A binder for U44-Liphistoxin-Lsp1a_1 must fit a small, cysteine-rich protein at a site made mostly of loops, where charged side chains, greasy side chains and exposed backbone lie close together. Each polar group it buries gives up water and needs a new partner. The binder here is a nanobody, whose three variable loops are CDR1, CDR2 and CDR3. All structures and binding effects below are computed predictions, not experimental findings.

Target sequence: MKTLFLFLCVLLMIRQHSGAKFCTTSKDCSSQECCVQPDRAADYRQCEELGKPGDYCVLNNTPNKDGVYSGTCPCEQATICRHPCKYCFLPNCEVKENV

Starting nanobody: QVQLVESGGGLVQAGGSLRLSCAVSGRTFRIRAMGWFRQAPGKEREFVATILRVGDIPLYADSVKGRFTISRDTAKNMVFLQMNSLKIEDTALYYCAVSLKRSIRNYKDPDNYDYWGQGTQVTVSS

Predicted structure:
Amino acid sequence: MKTLFLFLCVLLMIRQHSGAKFCTTSKDCSSQECCVQPDRAADYRQCEELGKPGDYCVLNNTPNKDGVYSGTCPCEQATICRHPCKYCFLPNCEVKENV
Amino acid sequence: QVQLVESGGGLVQAGGSLRLSCAVSGRTFRIRAMGWFRQAPGKEREFVATILRVGDIPLYADSVKGRFTISRDTAKNMVFLQMNSLKIEDTALYYCAVSLKRSIRNYKDPDNYDYWGQGTQVTVSS
Repeated sequence: MKTLFLFLCVLLMIRQHSGAKFCTTSKDCSSQECCVQPDRAADYRQCEELGKPGDYCVLNNTPNKDGVYSGTCPCEQATICRHPCKYCFLPNCEVKENV
Repeated sequence: QVQLVESGGGLVQAGGSLRLSCAVSGRTFRIRAMGWFRQAPGKEREFVATILRVGDIPLYADSVKGRFTISRDTAKNMVFLQMNSLKIEDTALYYCAVSLKRSIRNYKDPDNYDYWGQGTQVTVSS
């Protein structure tokens, strides 16, 4: 009983670790994440969350052949990256209307 | 769990130039914006410039646009502020700040920045 509880506590503590999860492809990340190379000079790739409504995004953000994105992840499936918004500096993830 | 150390402040004549540096260390993987604020004695902390990781987009206060340039060296986790055509009113304590928020709507608001340096003094004399 206590041994199983200690294992569960350790597993919960591991899941709550605030460090980055490194990845090789987006398959290494959860379904709500993508593998991103944060910039061209980075020698690492990390899992980051998909864009939520209102988040900044990049238009035509296509992954490389390994499924790795440059700079930021795409918007989540229920949203789309939209510009031009005359008063927005950057494109934002917006909820799709009329599927 | 992020530390910021500014350097490069000093005394400079009006019309001169100065380059500030900020070394960022610790848990840097989640940083989404790096920027500069300044505070003159008796005034509120004022936005100067920030650079967004999304699109590598620099954003400036109107009072410094065209004179100041923000840039970063991502391999070294550094952010820089090149200050040209300095004016007496640019005299202030300059702070480096970083945000972990993917999208800062109000990037001029200090409350959107999560970690701060101790500041470096810039003094512009006539």

Residues are numbered sequentially along each chain, without an antibody numbering scheme. Every mutation is in the nanobody and is made on the reference, the best design so far, which at first is the starting sequence.

## Design 1

Q: Leucine 59 in CDR2 rests against the target's Phe89. What does mutating leucine 59 to tryptophan do?

A: It is predicted to be tolerated, and the reference stays. Trp59 still meets Phe89. Elsewhere, the binder's Leu52 and Arg102 gain packing, while CDR3 loses a salt bridge to target Asp55 and a backbone hydrogen bond to target Tyr56. The gains and losses may cancel.

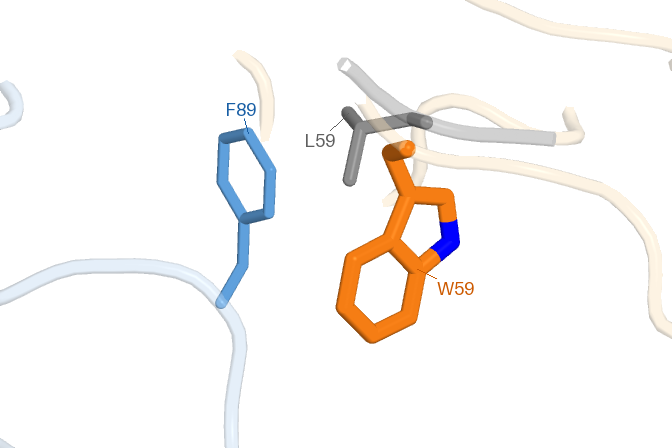
Leucine 59 to tryptophan beside Phe89, with the old side chain gray, the new one orange and target residues blue. Here and below, any dashes link polar atoms that lie close in one sampled model; the description keeps to bonds found in a majority of the models.

## Design 2

Q: Phe29 in CDR1 lies against target Ala20 and Gln46, and its backbone hydrogen-bonds to Gln46. In CDR3, Ser103 touches target Tyr56 and Tyr107 touches target Phe89. What follows from phenylalanine 29 to serine, serine 103 to alanine and tyrosine 107 to leucine?

A: Predicted binding hardly changes, so none is kept. Ser29 retains the backbone bond and leans on target Tyr44, Ala103 only grazes the target, and Leu107 maintains the Phe89 contact. Neither aromatic ring appears essential in this combination.

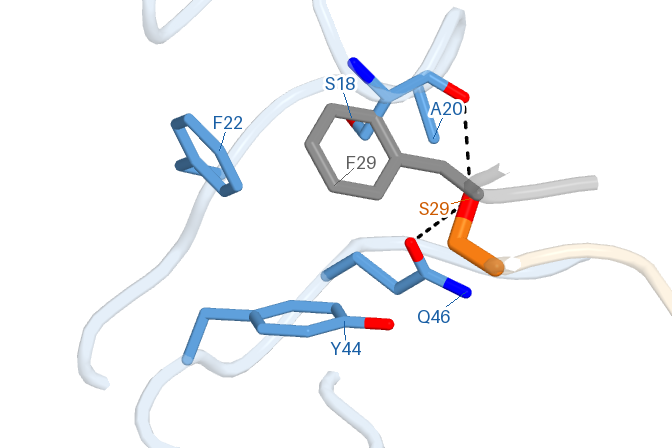
Phenylalanine 29 to serine, with target Ser18, Ala20, Phe22, Tyr44 and Gln46.

## Design 3

Q: What about phenylalanine 29 to serine alone, removing the ring that sits against target Ala20 and Gln46?

A: The model finds it tolerated, and the reference stands. Ser29 again touches target Tyr44 and holds the bond to Gln46. That bond uses the binder's main chain, which probably explains why it survives so large a change of side chain.

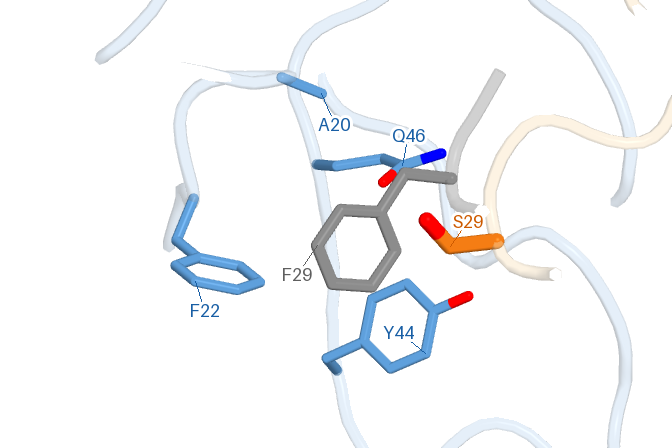
Phenylalanine 29 to serine, near target Ala20, Phe22, Tyr44 and Gln46.

## Design 4

Q: Arg53 in CDR2 forms a salt bridge with target Glu48 and a hydrogen bond to the backbone of target Gly71, while Tyr107 contacts target Phe89. How do arginine 53 to glutamine and tyrosine 107 to lysine fare?

A: This design is about as likely to bind, by the model, and is not adopted. The nanobody shifts, Gln53 hydrogen-bonds to target Asp39, and Lys107 finds no lasting partner. The binder's Arg30 takes over both Glu48 and Gly71, so one arginine seems to cover for the loss of another.

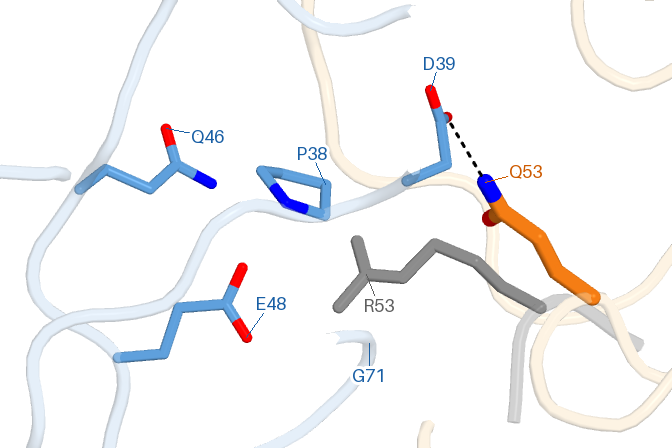
Arginine 53 to glutamine, with target Pro38, Asp39, Gln46, Glu48 and Gly71.

## Design 5

Q: Arg105 in CDR3 brushes target Gly54, Tyr56 and Asn92, and Tyr107 lies on target Phe89. What is the effect of arginine 105 to threonine with tyrosine 107 to valine?

A: The pair is predicted to be damaging and is dropped. The model cannot place the nanobody with confidence, leaving no new contacts to read. Both replacements branch close to the backbone and might disturb the loop's shape, but their effects cannot be separated.

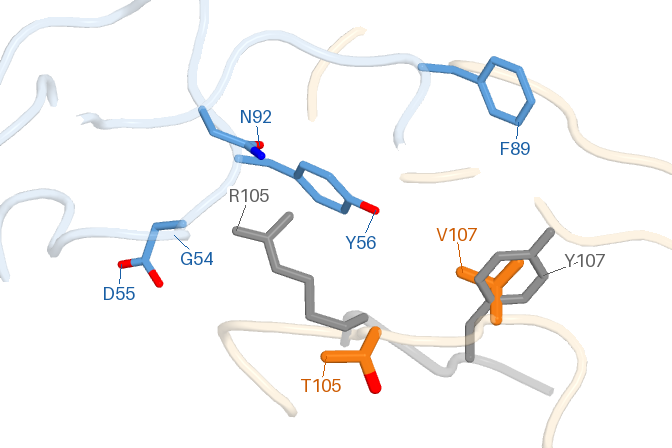
Arginine 105 to threonine and tyrosine 107 to valine, with target Gly54, Asp55, Tyr56, Phe89 and Asn92.

## Design 6

Q: Phe29 contacts target Ala20 and Gln46, and Tyr107 contacts target Phe89. What happens with phenylalanine 29 to glutamine and tyrosine 107 to lysine?

A: The changes are predicted to be tolerated, leaving the reference in place. Gln29 behaves like serine, touching target Tyr44 and keeping the backbone bond to Gln46. Lys107 makes no stable contact. As the nanobody shifts, its Leu59 and Ile104 settle against target Leu90, which may offset the packing lost at Phe89.

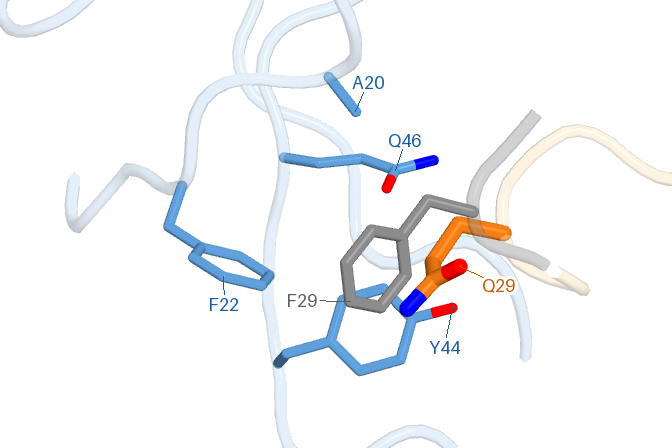
Phenylalanine 29 to glutamine, beside target Ala20, Phe22, Tyr44 and Gln46.

## Design 7

Q: Phe29 sits by target Ala20 and Gln46, whereas Lys101 and Asn106 in CDR3 have no consistent target partners. What comes of phenylalanine 29 to aspartate, lysine 101 to serine and asparagine 106 to glycine?

A: The design is predicted to bind more tightly and becomes the reference. Asp29 keeps the Gln46 bond and adds a hydrogen bond to the backbone of Ala20. Ser101 and Gly106 stay out of steady contact, but the binder's Arg102 now lies against target Tyr56 and Thr72, giving up its salt bridge to Asp55. Either the new bond or a reshaped CDR3 could be responsible, and no single mutation can take the credit.

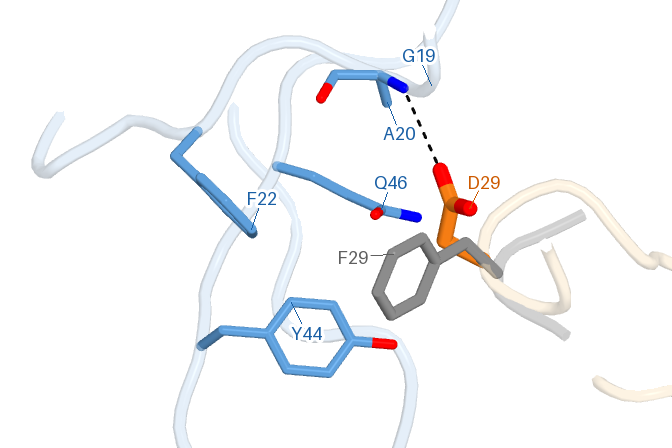
Phenylalanine 29 to aspartate, with target Gly19, Ala20, Phe22, Tyr44 and Gln46.

## Design 8

Q: Arg102 now nestles among target Asp55, Tyr56 and Thr72, hydrogen-bonding to Thr72 and to the backbone of Tyr56 and Cys73. What does arginine 102 to glutamate do?

A: The result is far less likely to bind, by the model, and is discarded. No reliable arrangement of the complex emerges. Glutamate cannot donate hydrogen bonds to backbone carbonyls as arginine can, and it brings negative charge near Asp55. Both probably contribute.

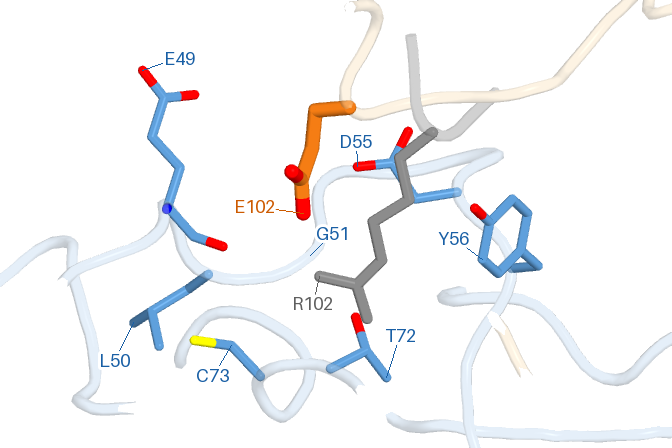
Arginine 102 to glutamate, laid onto the earlier design's pose, with target Glu49, Asp55, Tyr56, Thr72 and Cys73.

## Design 9

Q: In the current reference, Tyr107 only skims target Phe89. What results from tyrosine 107 to phenylalanine?

A: This mutation is predicted to be advantageous and is carried forward. Phe107 packs against target Tyr56 and Leu90. Without a hydroxyl that needs water or a polar partner, the ring can probably settle into this hydrophobic patch more easily. Leucine and lysine were tolerated here in earlier combinations, so the contact looks helpful but optional.

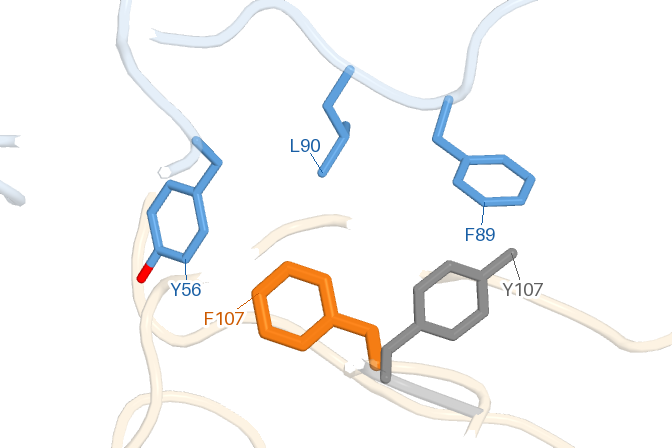
Tyrosine 107 to phenylalanine, with target Tyr56, Phe89 and Leu90.

## Design 10

Q: Arg27 in CDR1 lightly touches the target stretch from His17 to Ala20. How does arginine 27 to lysine compare?

A: Predicted binding is essentially unchanged, and the reference keeps its arginine. Lys27 has no persistent contact with the target, suggesting that the original glancing touch contributes little.

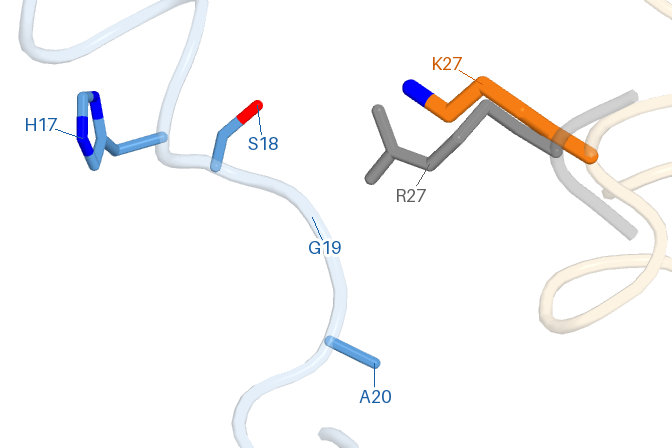
Arginine 27 to lysine, near target His17, Ser18, Gly19 and Ala20.

## Design 11

Q: Arg53 rests on target Pro38, pairs with Glu48 and bonds to the Gly71 backbone. Ser103 grazes target Gly54 and Asp55. What follows from arginine 53 to tyrosine and serine 103 to alanine?

A: The model predicts much weaker binding, and both are set aside. It finds no dependable placement for the nanobody. Ala103 was tolerated in design 2, which casts suspicion on Tyr53, though the background differs. Tyrosine cannot form the salt bridge, and its bulky ring may prevent the rearrangement seen with glutamine.

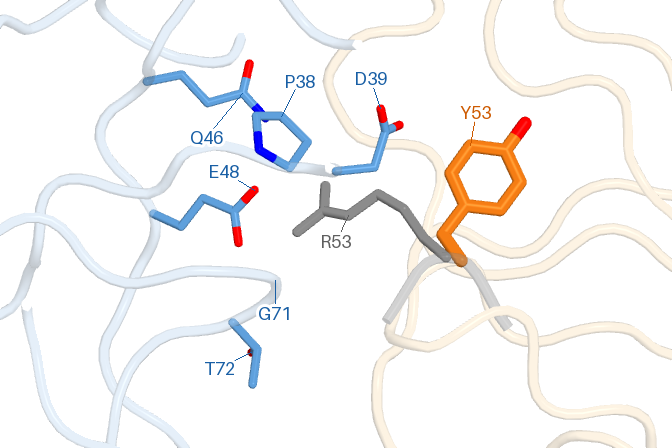
Arginine 53 to tyrosine, with target Pro38, Asp39, Glu48, Gly71 and Thr72.

## Design 12

Q: Ser103 is at the edge of target Gly54 and Asp55. Its CDR3 neighbor Ile104 packs against target Tyr56, Leu90 and Asn92 and makes a backbone-to-backbone hydrogen bond with Gly54. What about serine 103 to threonine and isoleucine 104 to leucine?

A: Together they are predicted to be severely damaging, so the reference is unchanged. Thr103 makes only faint contact, and Leu104 keeps Tyr56 but loses Leu90, Asn92 and the Gly54 bond. The binder's Arg102 regains its salt bridge to target Asp55, evidently without making up the loss. Isoleucine's branching may suit this spot particularly well, although threonine could share the blame.

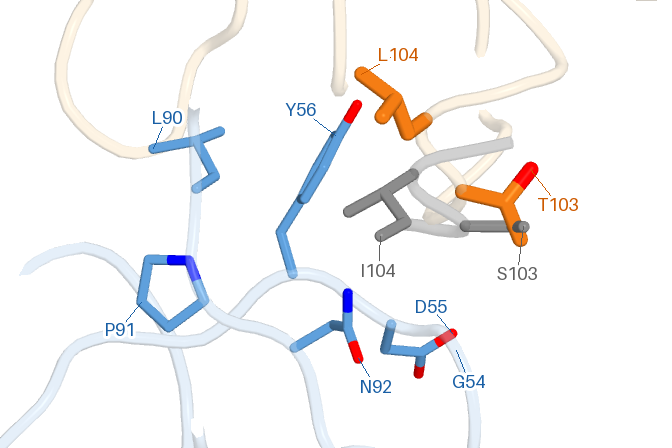
Isoleucine 104 to leucine and serine 103 to threonine, with target Gly54, Asp55, Tyr56, Leu90 and Asn92.

## Design 13

Q: In CDR1, Arg27 skims target His17 to Ala20 and Arg32 forms a salt bridge with target Glu48. Arg102 lies among target Asp55, Tyr56 and Thr72. What is the effect of arginine 27 to glycine, arginine 32 to tyrosine and arginine 102 to tyrosine?

A: Binding becomes far less likely, by the model, and the design is rejected. No trustworthy complex is predicted. Losing positive charge beside Glu48 and Asp55, along with Arg102's side-chain hydrogen bonds, is a plausible cause, but the mutations are not tested separately.

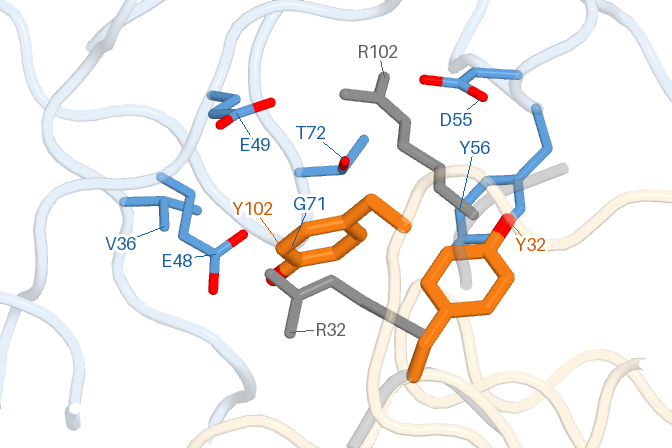
Arginine 102 to tyrosine and arginine 32 to tyrosine, laid onto the earlier design's pose, with target Glu48, Asp55, Tyr56 and Thr72.

## Design 14

Q: Asp111 and Asn112 in CDR3 make no sustained contact with the target. What do aspartate 111 to asparagine and asparagine 112 to glycine do?

A: The nanobody is predicted to bind more tightly, and this becomes the reference. Neither new residue engages the target, and the binder's Asp29 loses its bond to target Ala20, so the contacts do not explain the gain. An indirect effect on loop shape or charge is possible.

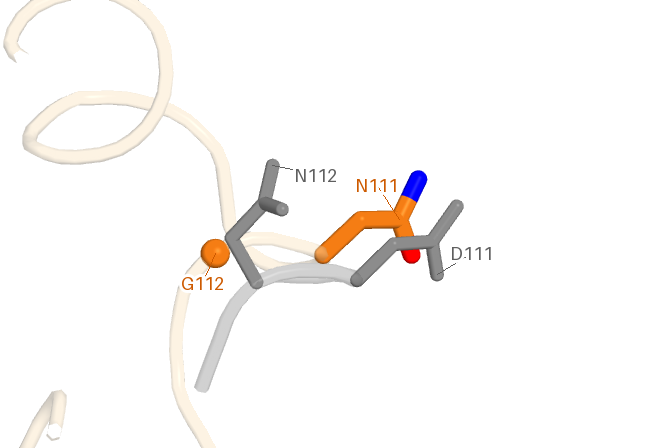
Aspartate 111 to asparagine and asparagine 112 to glycine, with no target residue close enough to draw.

## Design 15

Q: Arg32 pairs with target Glu48, while Arg102 lies against target Asp55 and bonds backbone to backbone with Tyr56. How do arginine 32 to glycine and arginine 102 to threonine fare?

A: Much weaker binding is predicted, and neither is retained. The model cannot settle on a binding position. Small replacements serve no better than the tyrosines did, which points to the loss of arginine's charge and reach as the likely problem. Arg32 is never changed alone, so its own share is uncertain.

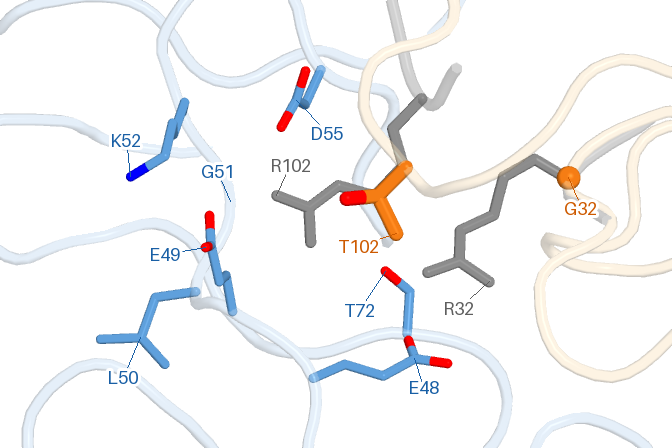
Arginine 102 to threonine and arginine 32 to glycine, laid onto the earlier design's pose, with target Glu48, Glu49, Asp55 and Thr72.

## Design 16

Q: Ile104 fits against target Tyr56, Leu90 and Asn92, with its backbone bonded to Gly54. What happens with isoleucine 104 to lysine?

A: The mutation is predicted to be highly damaging and is not kept. Lys104 touches Tyr56 and hydrogen-bonds to the Leu90 backbone, but loses the Gly54 bond and the packing against Leu90 and Asn92. The binder's Phe107 also leaves Leu90. Burying a charge here is probably costly, and the similar result with leucine in design 12 suggests that shape matters too.

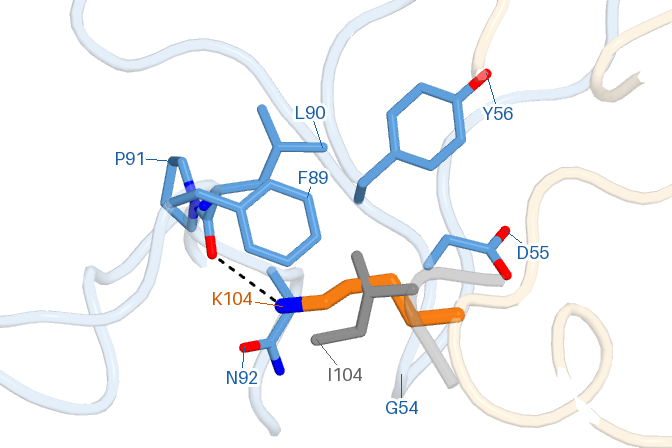
Isoleucine 104 to lysine, with target Gly54, Tyr56, Phe89, Leu90 and Asn92.

## What the target asks of a binder

The best overall is design 14, which carries Asp29, Ser101, Gly106, Phe107, Asn111 and Gly112. By the model it is far more likely to bind than the starting nanobody, though confidence in its interface is only moderate.

Final nanobody: QVQLVESGGGLVQAGGSLRLSCAVSGRTDRIRAMGWFRQAPGKEREFVATILRVGDIPLYADSVKGRFTISRDTAKNMVFLQMNSLKIEDTALYYCAVSLSRSIRGFKDPNGYDYWGQGTQVTVSS

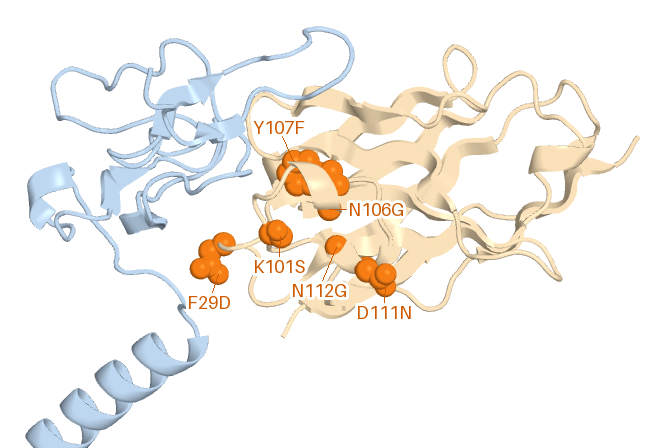
The whole final complex, with the target pale blue, the binder pale orange and the side chains that differ from the start as orange spheres.

The predictions favor hydrophobic side chains over the target's Tyr56 and Leu90, especially isoleucine at binder position 104 and phenylalanine at 107, alongside Leu52, Val54, Ile57 and Leu59. They also favor arginines facing the target's acidic residues: Arg102 by Asp55, and Arg32 and Arg53 by Glu48. The evidence is most direct for Arg102. The binder's framework Arg72 pairs with target Asp39, and its Asp56 with target Arg40, but neither is tested.

Backbone hydrogen bonds from binder positions 29, 102 and 104 to target Gln46, Tyr56 and Gly54, respectively, complete the interface. Position 29 accepts several polar side chains, and changes to CDR3 residues that make no contact can still help. The predictions argue against glutamate at 102, lysine at 104, and removing Arg32 and Arg102 together. They also advise caution with leucine at 104, tyrosine at 53, and threonine at 105 with valine at 107, all seen only in combinations.